# Fitting a helical minibinder to the arginine repressor

This site on the bacterial arginine repressor poses a mixed chemical problem: a binder has to cover a patch of leucine, phenylalanine and methionine side chains while accommodating the acids and bases around it. The structures and binding outcomes described here all came from computational prediction, and none was measured.

Target sequence: MKSKRQAEILRIIEEVDVETQDQLLAELKLRGVTSTQATISRDIKELHLVKELTSYGTYKYVVSGRRASLNFAGRLRTIFKEGVTSFDRAQNIVVIKTMPGLASAACAAIDGMEIGDLVGSLAGDDTALLIMRDTEKAEAFCDEIHKMLQ

Starting binder, 72 residues: MSQEEKVEEFLERVKEAYDVLENSDDEDENEDVFEKAIDALLRAAKGMESRDALRYLFIFMDLFDKFLEKNQ

Predicted structure:
């Protein structure tokens, strides 16, 4: 489980371009987290942070591509195992009800698979609509989700 | 690669990942084989019929459960 400090580091690098460990320490301090260079260096290794060259010629810390793939997989699992509260279909539209705030993540994860018979998706706060190419595809999609949740 | 060949690659990556997870405690090695499996899934699922894509996704989720058990 990630520490409170490590969770804050991940939030910081998403919100601010951080080029150096000193900058990371300063951002942590602004958010009420005091640490040391040695601790931060270990956190960078444990979180798999790497420096990536920006279009402006500077570097910033990002989660490595390996970690991005793991985070994507974790979101998919969370959605299908824990986040979906119900699902059904209306003709060619699959309707997925989710925990509050998760519908956008569900659509993003499913869109990331680029499956052939998904035309598009739309998310509200707790509802995702998946437009399938036809009714048979929507029915098959729902049947597979039903099998997985059994 | 044909879609069939991409599916074969995915299934081989899943098999390899189970072998590594069962036989290694090296966290970096475990994450590497797991990442290769998800990357292979995404390559195979692109353009795939949604029913089949979900079936392979669920195969991957079983592997993910094993990964989480070992690495949590």
């Amino acid at each position: 489980m990630k520490s409170k400090r490590q969770a804050e580091i991940l939030r910081i690098i998403e919100e601010v371009d951080v080029e150096t460990q000193d900058q990371l320490l300063a951002e942590l301090k602004l958010r009420g987290v005091t640490s040391t260079q040695a601790t931060i260096s270990r956190d960078i290794k444990e979180l798999h942070l790497v420096k990536e060259l920006t279009s402006y010629g500077t570097y910033k810390y990002v989660v490595s591509g390996r970690r991005a793939s793991l985070n994507f997989a974790g979101r998919l699992r969370t959605i299908f195992k824990e986040g979906v509260t119900s699902f059904d279909r209306a003709q060619n539209i699959v309707v997925i009800k989710t925990m509050p705030g998760l519908a956008s993540a569900a659509c993003a994860a499913i869109d990331g698979m680029e499956i052939g018979d998904l035309v598009g998706s739309l998310a509200g706060d707790d509802t995702a609509l998946l437009i399938m190419r036809d009714t048979e595809k929507a029915e098959a999609f729902c049947d597979e989700i039903h099998k997985m949740l059994q | 690669m044909s879609q069939e060949e991409k599916v074969e690659e995915f299934l081989e990556r899943v098999k390899e990942a189970y072998d590594v997870l069962e036989n290694s405690d090296d966290e970096d090695e475990n994450e590497d084989v797991f990442e290769k499996a998800i990357d292979a899934l995404l390559r195979a699922a692109k353009g795939m019929e949604s029913r089949d894509a979900l079936r392979y996704l669920f195969i991957f989720m079983d592997l993910f459960d094993k990964f989480l058990e070992k690495n949590q």

The binder met the target with its second helix, its third helix and the loop between them. Every mutation was on the binder, and each mutant was made from, and compared with, the best design so far.

## The two helices and their connecting loop

The first mutant was Asp32→Glu + Phe64→Ile. Asp32, on helix 2, formed a salt bridge with target Arg66, while Phe64, on helix 3, lay against target Ala73, Gly74 and Arg77. The pair did not appreciably alter the predicted association, so the starting design stayed. Glu32 only grazed the arginine, and Ile64 kept target Ala73 and Arg77, suggesting that a smaller hydrophobe could serve there.

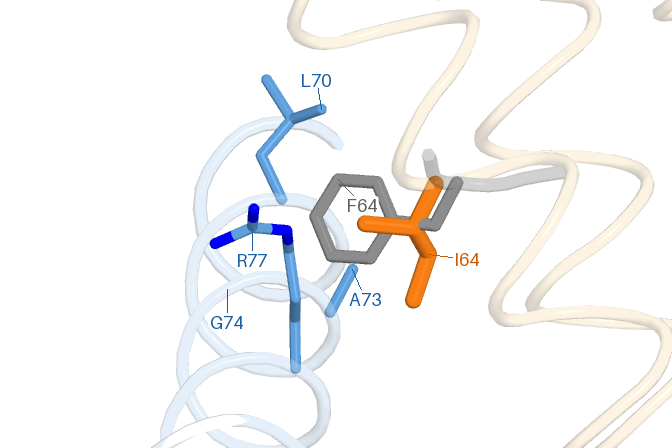
Phe64→Ile beside target Leu70, Ala73, Gly74 and Arg77, with the old side chain gray, the new one orange and target residues blue. Dashes in these pictures mark polar contacts in a single prediction; the text follows the consensus of the predictions, so the two can differ.

Met48→Thr + Arg51→Trp changed a loop residue whose backbone hydrogen-bonded to target Gly116 and a helix 3 residue resting on target Ala140 and Glu144. Predicted affinity fell sharply, and no reliable complex emerged. The indole may have been too bulky, or the branched threonine may have distorted the loop.

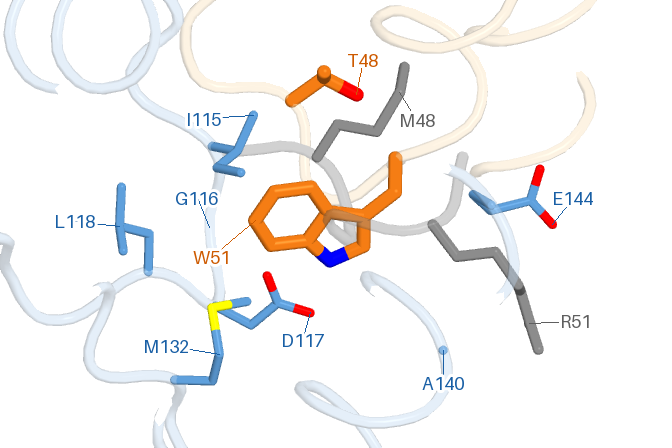
Met48→Thr + Arg51→Trp laid onto the earlier pose, near target Gly116, Asp117, Ala140 and Glu144.

Lys46→Glu + Glu49→Gln altered two loop residues, salt-bridged to target Glu114 and Lys137 respectively. The modelled interface became far weaker, and the binder could not be placed with confidence. One plausible cause was repulsion between the new Glu46 and target Glu114.

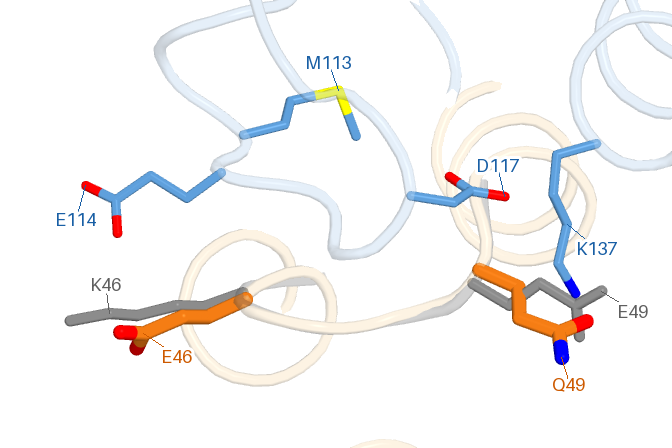
Lys46→Glu + Glu49→Gln with target Met113, Glu114, Asp117 and Lys137.

Ser50→Leu + Arg51→Leu sat at the start of helix 3. Ser50 touched target Ile115 and Phe141 and hydrogen-bonded to target Asp117, while Arg51 lay on target Ala140 and Glu144. The binder's computed hold loosened greatly, leaving no trustworthy pose. This end of the helix may have approached the target too closely to fit leucine.

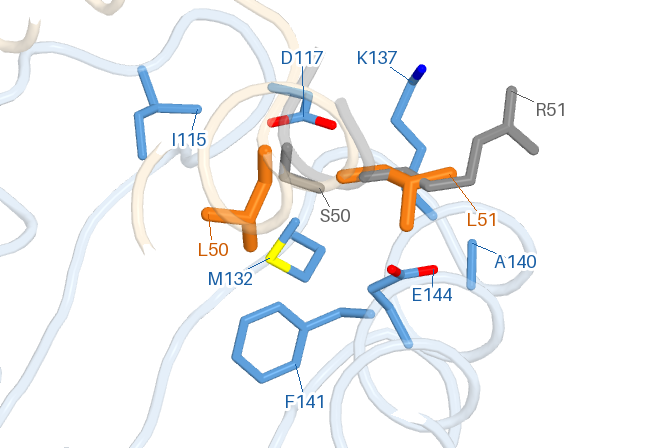
Ser50→Leu + Arg51→Leu among target Ile115, Asp117, Ala140, Phe141 and Glu144.

Glu35→Ala + Arg51→Ser replaced that same arginine and a helix 2 glutamate paired with target Arg66. These mutations strengthened the predicted association, and both were carried forward. Ala35 nestled against target Arg66 and Leu70, Ser51 kept target Ala140, and binder Ile38 gained contact with target Ser69. Shorter side chains perhaps let the helices seat better, though neither mutation was tested alone.

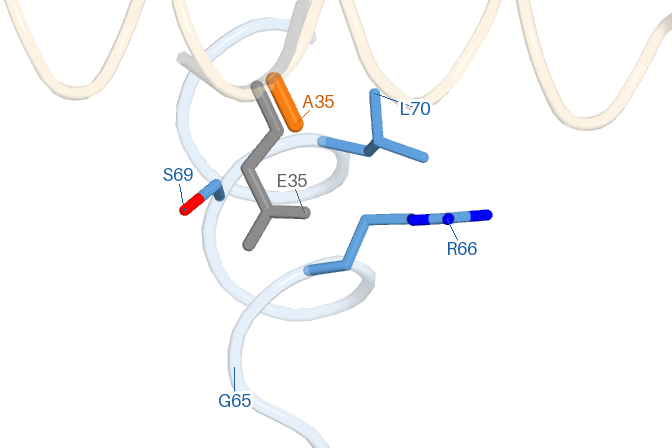
Glu35→Ala facing target Arg66, Ser69 and Leu70.

## The hydrophobic patch and its borders

In Leu54→Asp + Asp65→Glu, the leucine had contacted target Phe80, Phe141 and Glu144, and the aspartate had bridged target Arg77 and Lys81. Expected affinity dropped steeply, with no dependable structure to inspect. Burying a carboxylate between aromatic rings and beside another acid seemed a likelier cause than lengthening residue 65.

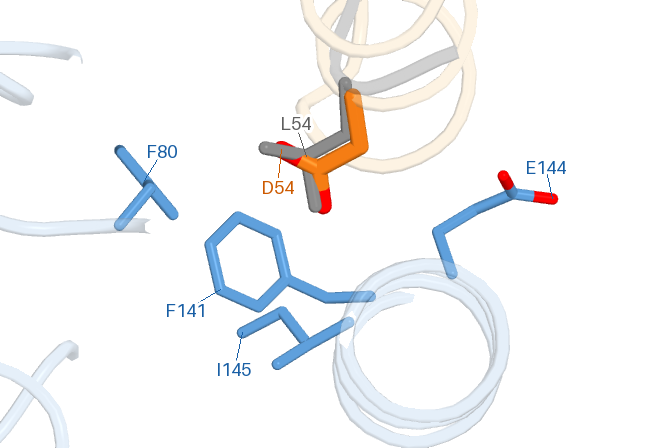
Leu54→Asp laid onto the earlier pose, with target Phe80, Phe141, Glu144 and Ile145.

Next came Glu49→Asn + Leu57→Pro. Glu49 paired with target Lys137 while lying near target Asp117, and Leu57 rested on target Phe80 and Met113. The predicted interface became much weaker, and its geometry was uncertain. Proline lacks the backbone NH that a helix needs, so it probably disrupted helix 3.

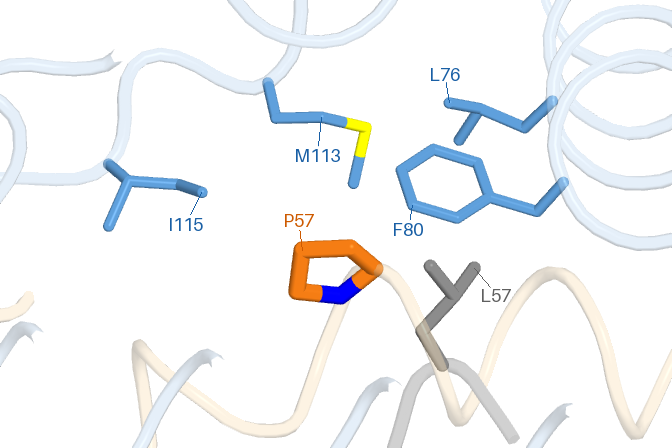
Leu57→Pro opposite target Leu76, Phe80, Met113 and Ile115.

Ala45→Phe + Arg55→Leu involved two light contacts: Ala45, at the end of helix 2, brushed target Met113, Glu114 and Ile115, and Arg55 just reached target Glu144. The modelled hold loosened drastically, and no convincing pose remained. There may have been room for a methyl group at position 45 but not for a ring, although a cost from Leu55 could not be excluded.

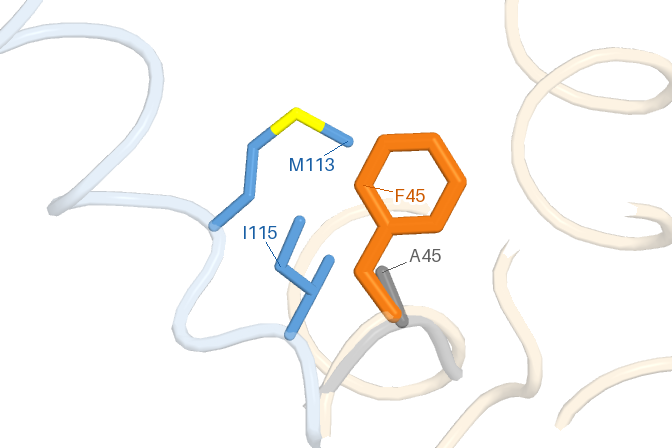
Ala45→Phe laid onto the earlier pose, next to target Met113 and Ile115.

Met61→Leu + Leu68→Phe lay farther along helix 3, where Met61 touched target Leu76, Arg77 and Lys81, and Leu68 leaned on the same arginine. The pair strengthened the computed association and was kept. Leu61 exchanged target Lys81 for Phe80, binder Leu57 picked up target Leu76, and Phe68 only skimmed target Arg77. Better nonpolar packing around Leu61 was a reasonable reading, though the two mutations were not separated.

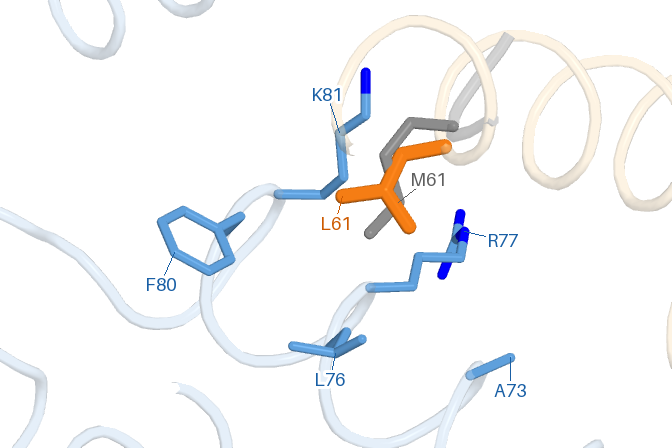
Met61→Leu surrounded by target Ala73, Leu76, Arg77, Phe80 and Lys81.

## Helix 2 and the basic edge

In Glu31→Trp + Asp39→Thr, Glu31 had formed a salt bridge with target Arg67 and touched target Leu70, while Asp39 had hydrogen-bonded to target Ser69. Predicted affinity decreased greatly. Trp31 lay on target Arg66 and Leu70, Thr39 found no steady partner, and binder Ala35 lost its packing. The indole's contacts apparently could not make up for two lost polar interactions.

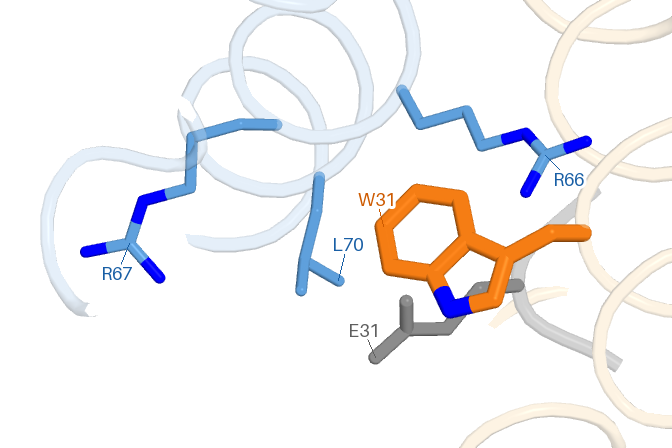
Glu31→Trp near target Arg66, Arg67 and Leu70.

Asp28→Tyr + Ile38→Ser replaced an acid paired with target Arg66 and an isoleucine seated on target Ser69 and Ala73. The modelled interface became far weaker. Tyr28 touched the arginine without a salt bridge, Ser38 hardly reached the target, and binder Asp39 lost its hydrogen bond. Losing charge pairing and nonpolar bulk probably outweighed the contacts gained elsewhere.

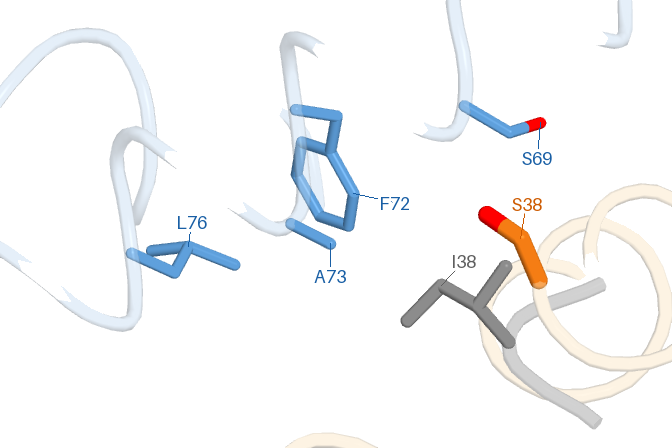
Ile38→Ser facing target Ser69, Phe72, Ala73 and Leu76.

## The loop and the length of helix 3

Ser50→Gly + Phe58→Ser changed the serine bonded to target Asp117 and a ring covering target Phe80, Glu144, Ile145 and Met148. The binder's predicted hold tightened, making this the best design so far. Gly50 kept the backbone hydrogen bond to the aspartate. Ser58 made little contact, but binder Leu54 and Leu57 both reached target Met148. Removing bulk at one or both positions may have let the leucines settle in.

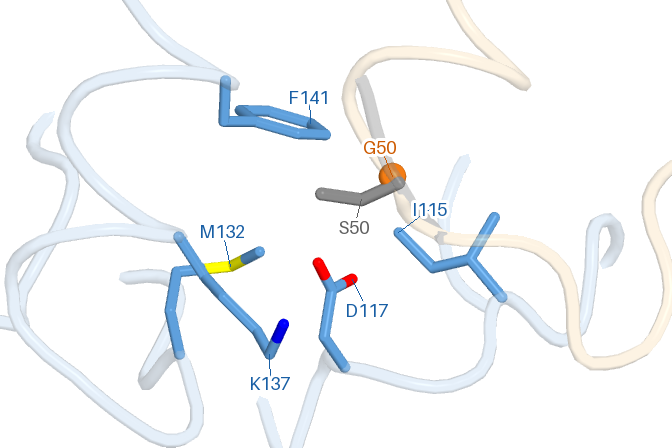
Ser50→Gly with target Ile115, Asp117, Lys137 and Phe141.

In Glu49→Pro + Phe64→Tyr, the glutamate had paired with target Lys137, and the ring had covered target Ala73, Gly74 and Arg77. The computed association was essentially unaltered, and the mutations were not kept. Tyr64 made the same contacts, while Pro49 merely brushed target Asp117, suggesting that the salt bridge was dispensable.

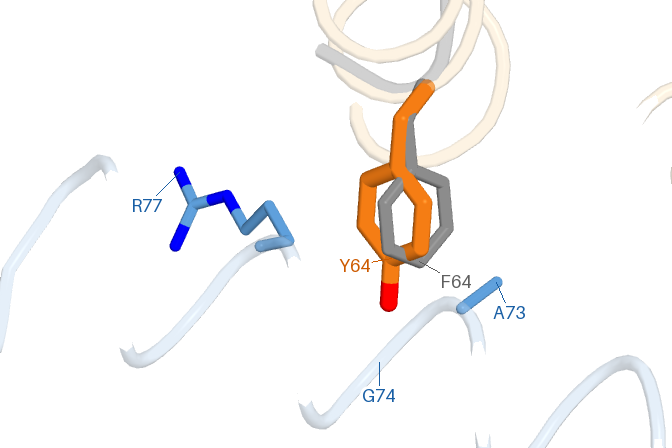
Phe64→Tyr over target Ala73, Gly74 and Arg77.

Lys46→Met + Phe68→Asn replaced the lysine bridged to target Glu114 and a ring now resting on target Arg77. Predicted affinity roughly matched that of the best design so far, which stayed in place. Met46 still lay against the glutamate, and Asn68 scarcely met the arginine. Tolerance of a neutral residue at 46 fitted the idea that the earlier Glu46 had introduced repulsion.

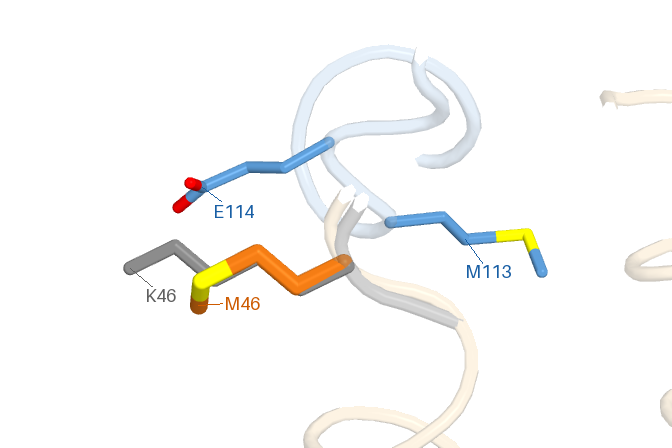
Lys46→Met alongside target Met113 and Glu114.

## Both helices around target Leu70 and Ala73

In Phe34→Ile + Asp62→Trp, Phe34 had touched target Leu70, and Asp62 had only approached target Lys81. The modelled interface became stronger, and both mutations were carried forward. Ile34 kept the leucine contact and Trp62 had no consistent partner, so the contacts did not explain the gain.

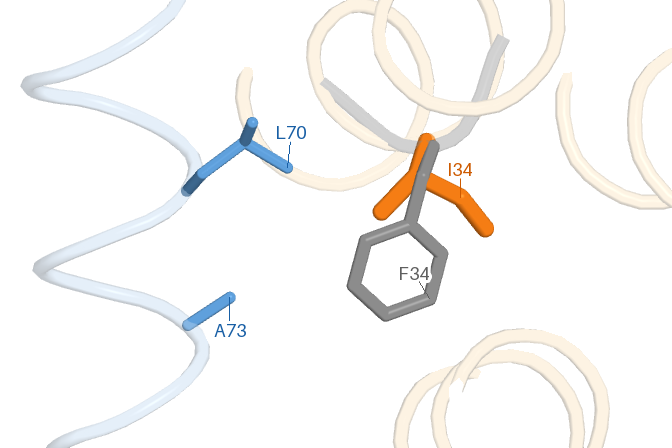
Phe34→Ile next to target Leu70 and Ala73.

Ile38→Trp + Arg55→Tyr changed an isoleucine lying on target Ser69, Phe72 and Ala73 and an arginine against target Glu144. The expected hold loosened. Trp38 additionally reached target Leu76, but Tyr55 made little contact, binder Leu42 lost target Phe72, and binder Leu54 lost target Phe80. The larger ring may have gained its contact by displacing neighbouring packing.

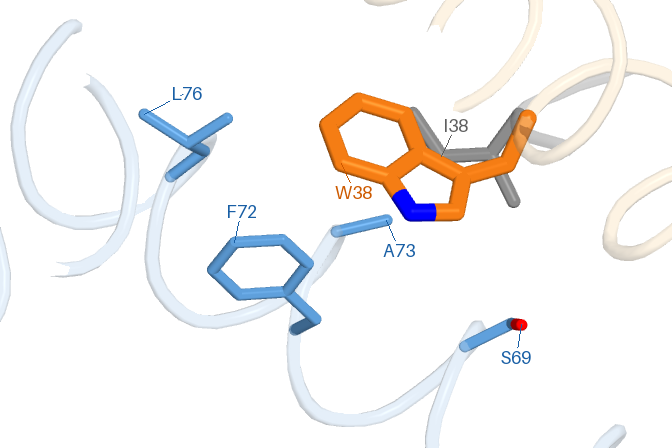
Ile38→Trp among target Ser69, Phe72, Ala73 and Leu76.

In Ala35→Gln + Phe64→Asp, the alanine had sat against target Arg66 and Leu70, and the ring against target Ala73, Gly74 and Arg77. The pair greatly weakened the predicted association. Gln35 hydrogen-bonded to the backbone of target Arg66, but Asp64 only grazed target Leu70 and Gly74. Lost nonpolar cover at 64 was a likely cause, possibly compounded by crowding at 35.

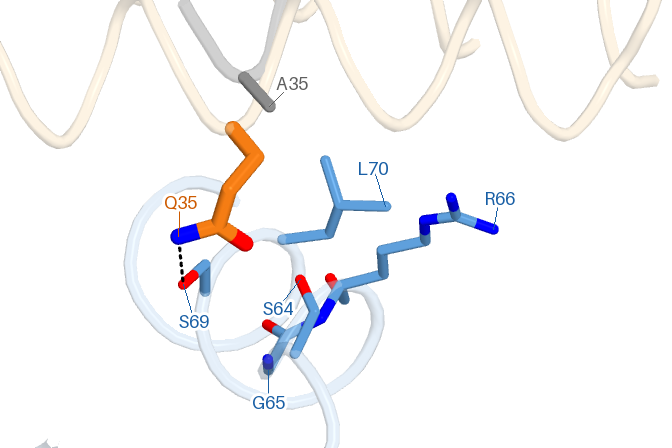
Ala35→Gln beside target Gly65, Arg66, Ser69 and Leu70.

## The whole interface

The best design overall carried Phe34→Ile + Glu35→Ala + Ser50→Gly + Arg51→Ser + Phe58→Ser + Met61→Leu + Asp62→Trp + Leu68→Phe. It was predicted to bind far better than the start, with a confidently modelled interface.

Final sequence: MSQEEKVEEFLERVKEAYDVLENSDDEDENEDVIAKAIDALLRAAKGMEGSDALRYLSIFLWLFDKFFEKNQ

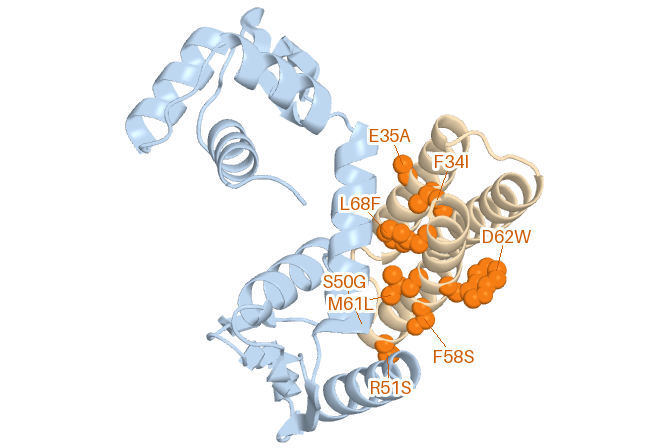
The final complex, with the target pale blue, the binder pale orange and side chains that differ from the start as orange spheres.

Because mutations came in pairs, the preferences at single positions remained inferences. The predictions favored medium-sized hydrophobes at binder positions 38, 42, 54 and 57, covering target Phe72, Leu76, Phe80, Met113, Phe141 and Met148. Beside them, they favored leucine at 61 and a hydrophobic or aromatic residue at 64, against target Arg77. Small residues suited binder positions 35, 45, 50 and 51, and position 58 needed no ring.

At the edges, the favored designs kept binder Asp28, Glu31 and Asp32 facing target Arg66 and Arg67, binder Asp39 on target Ser69, and binder Asp65 between target Arg77 and Lys81. The binder's backbone at 47, 48 and 50 hydrogen-bonded to the target loop, while side chains at 46, 49 and 68 allowed some variation. The predictions disfavored mutants with an acid at 46, 54 or 64, proline within helix 3, serine or tryptophan at 38, added bulk at the small positions, or aromatic rings in place of the acids at 28 and 31.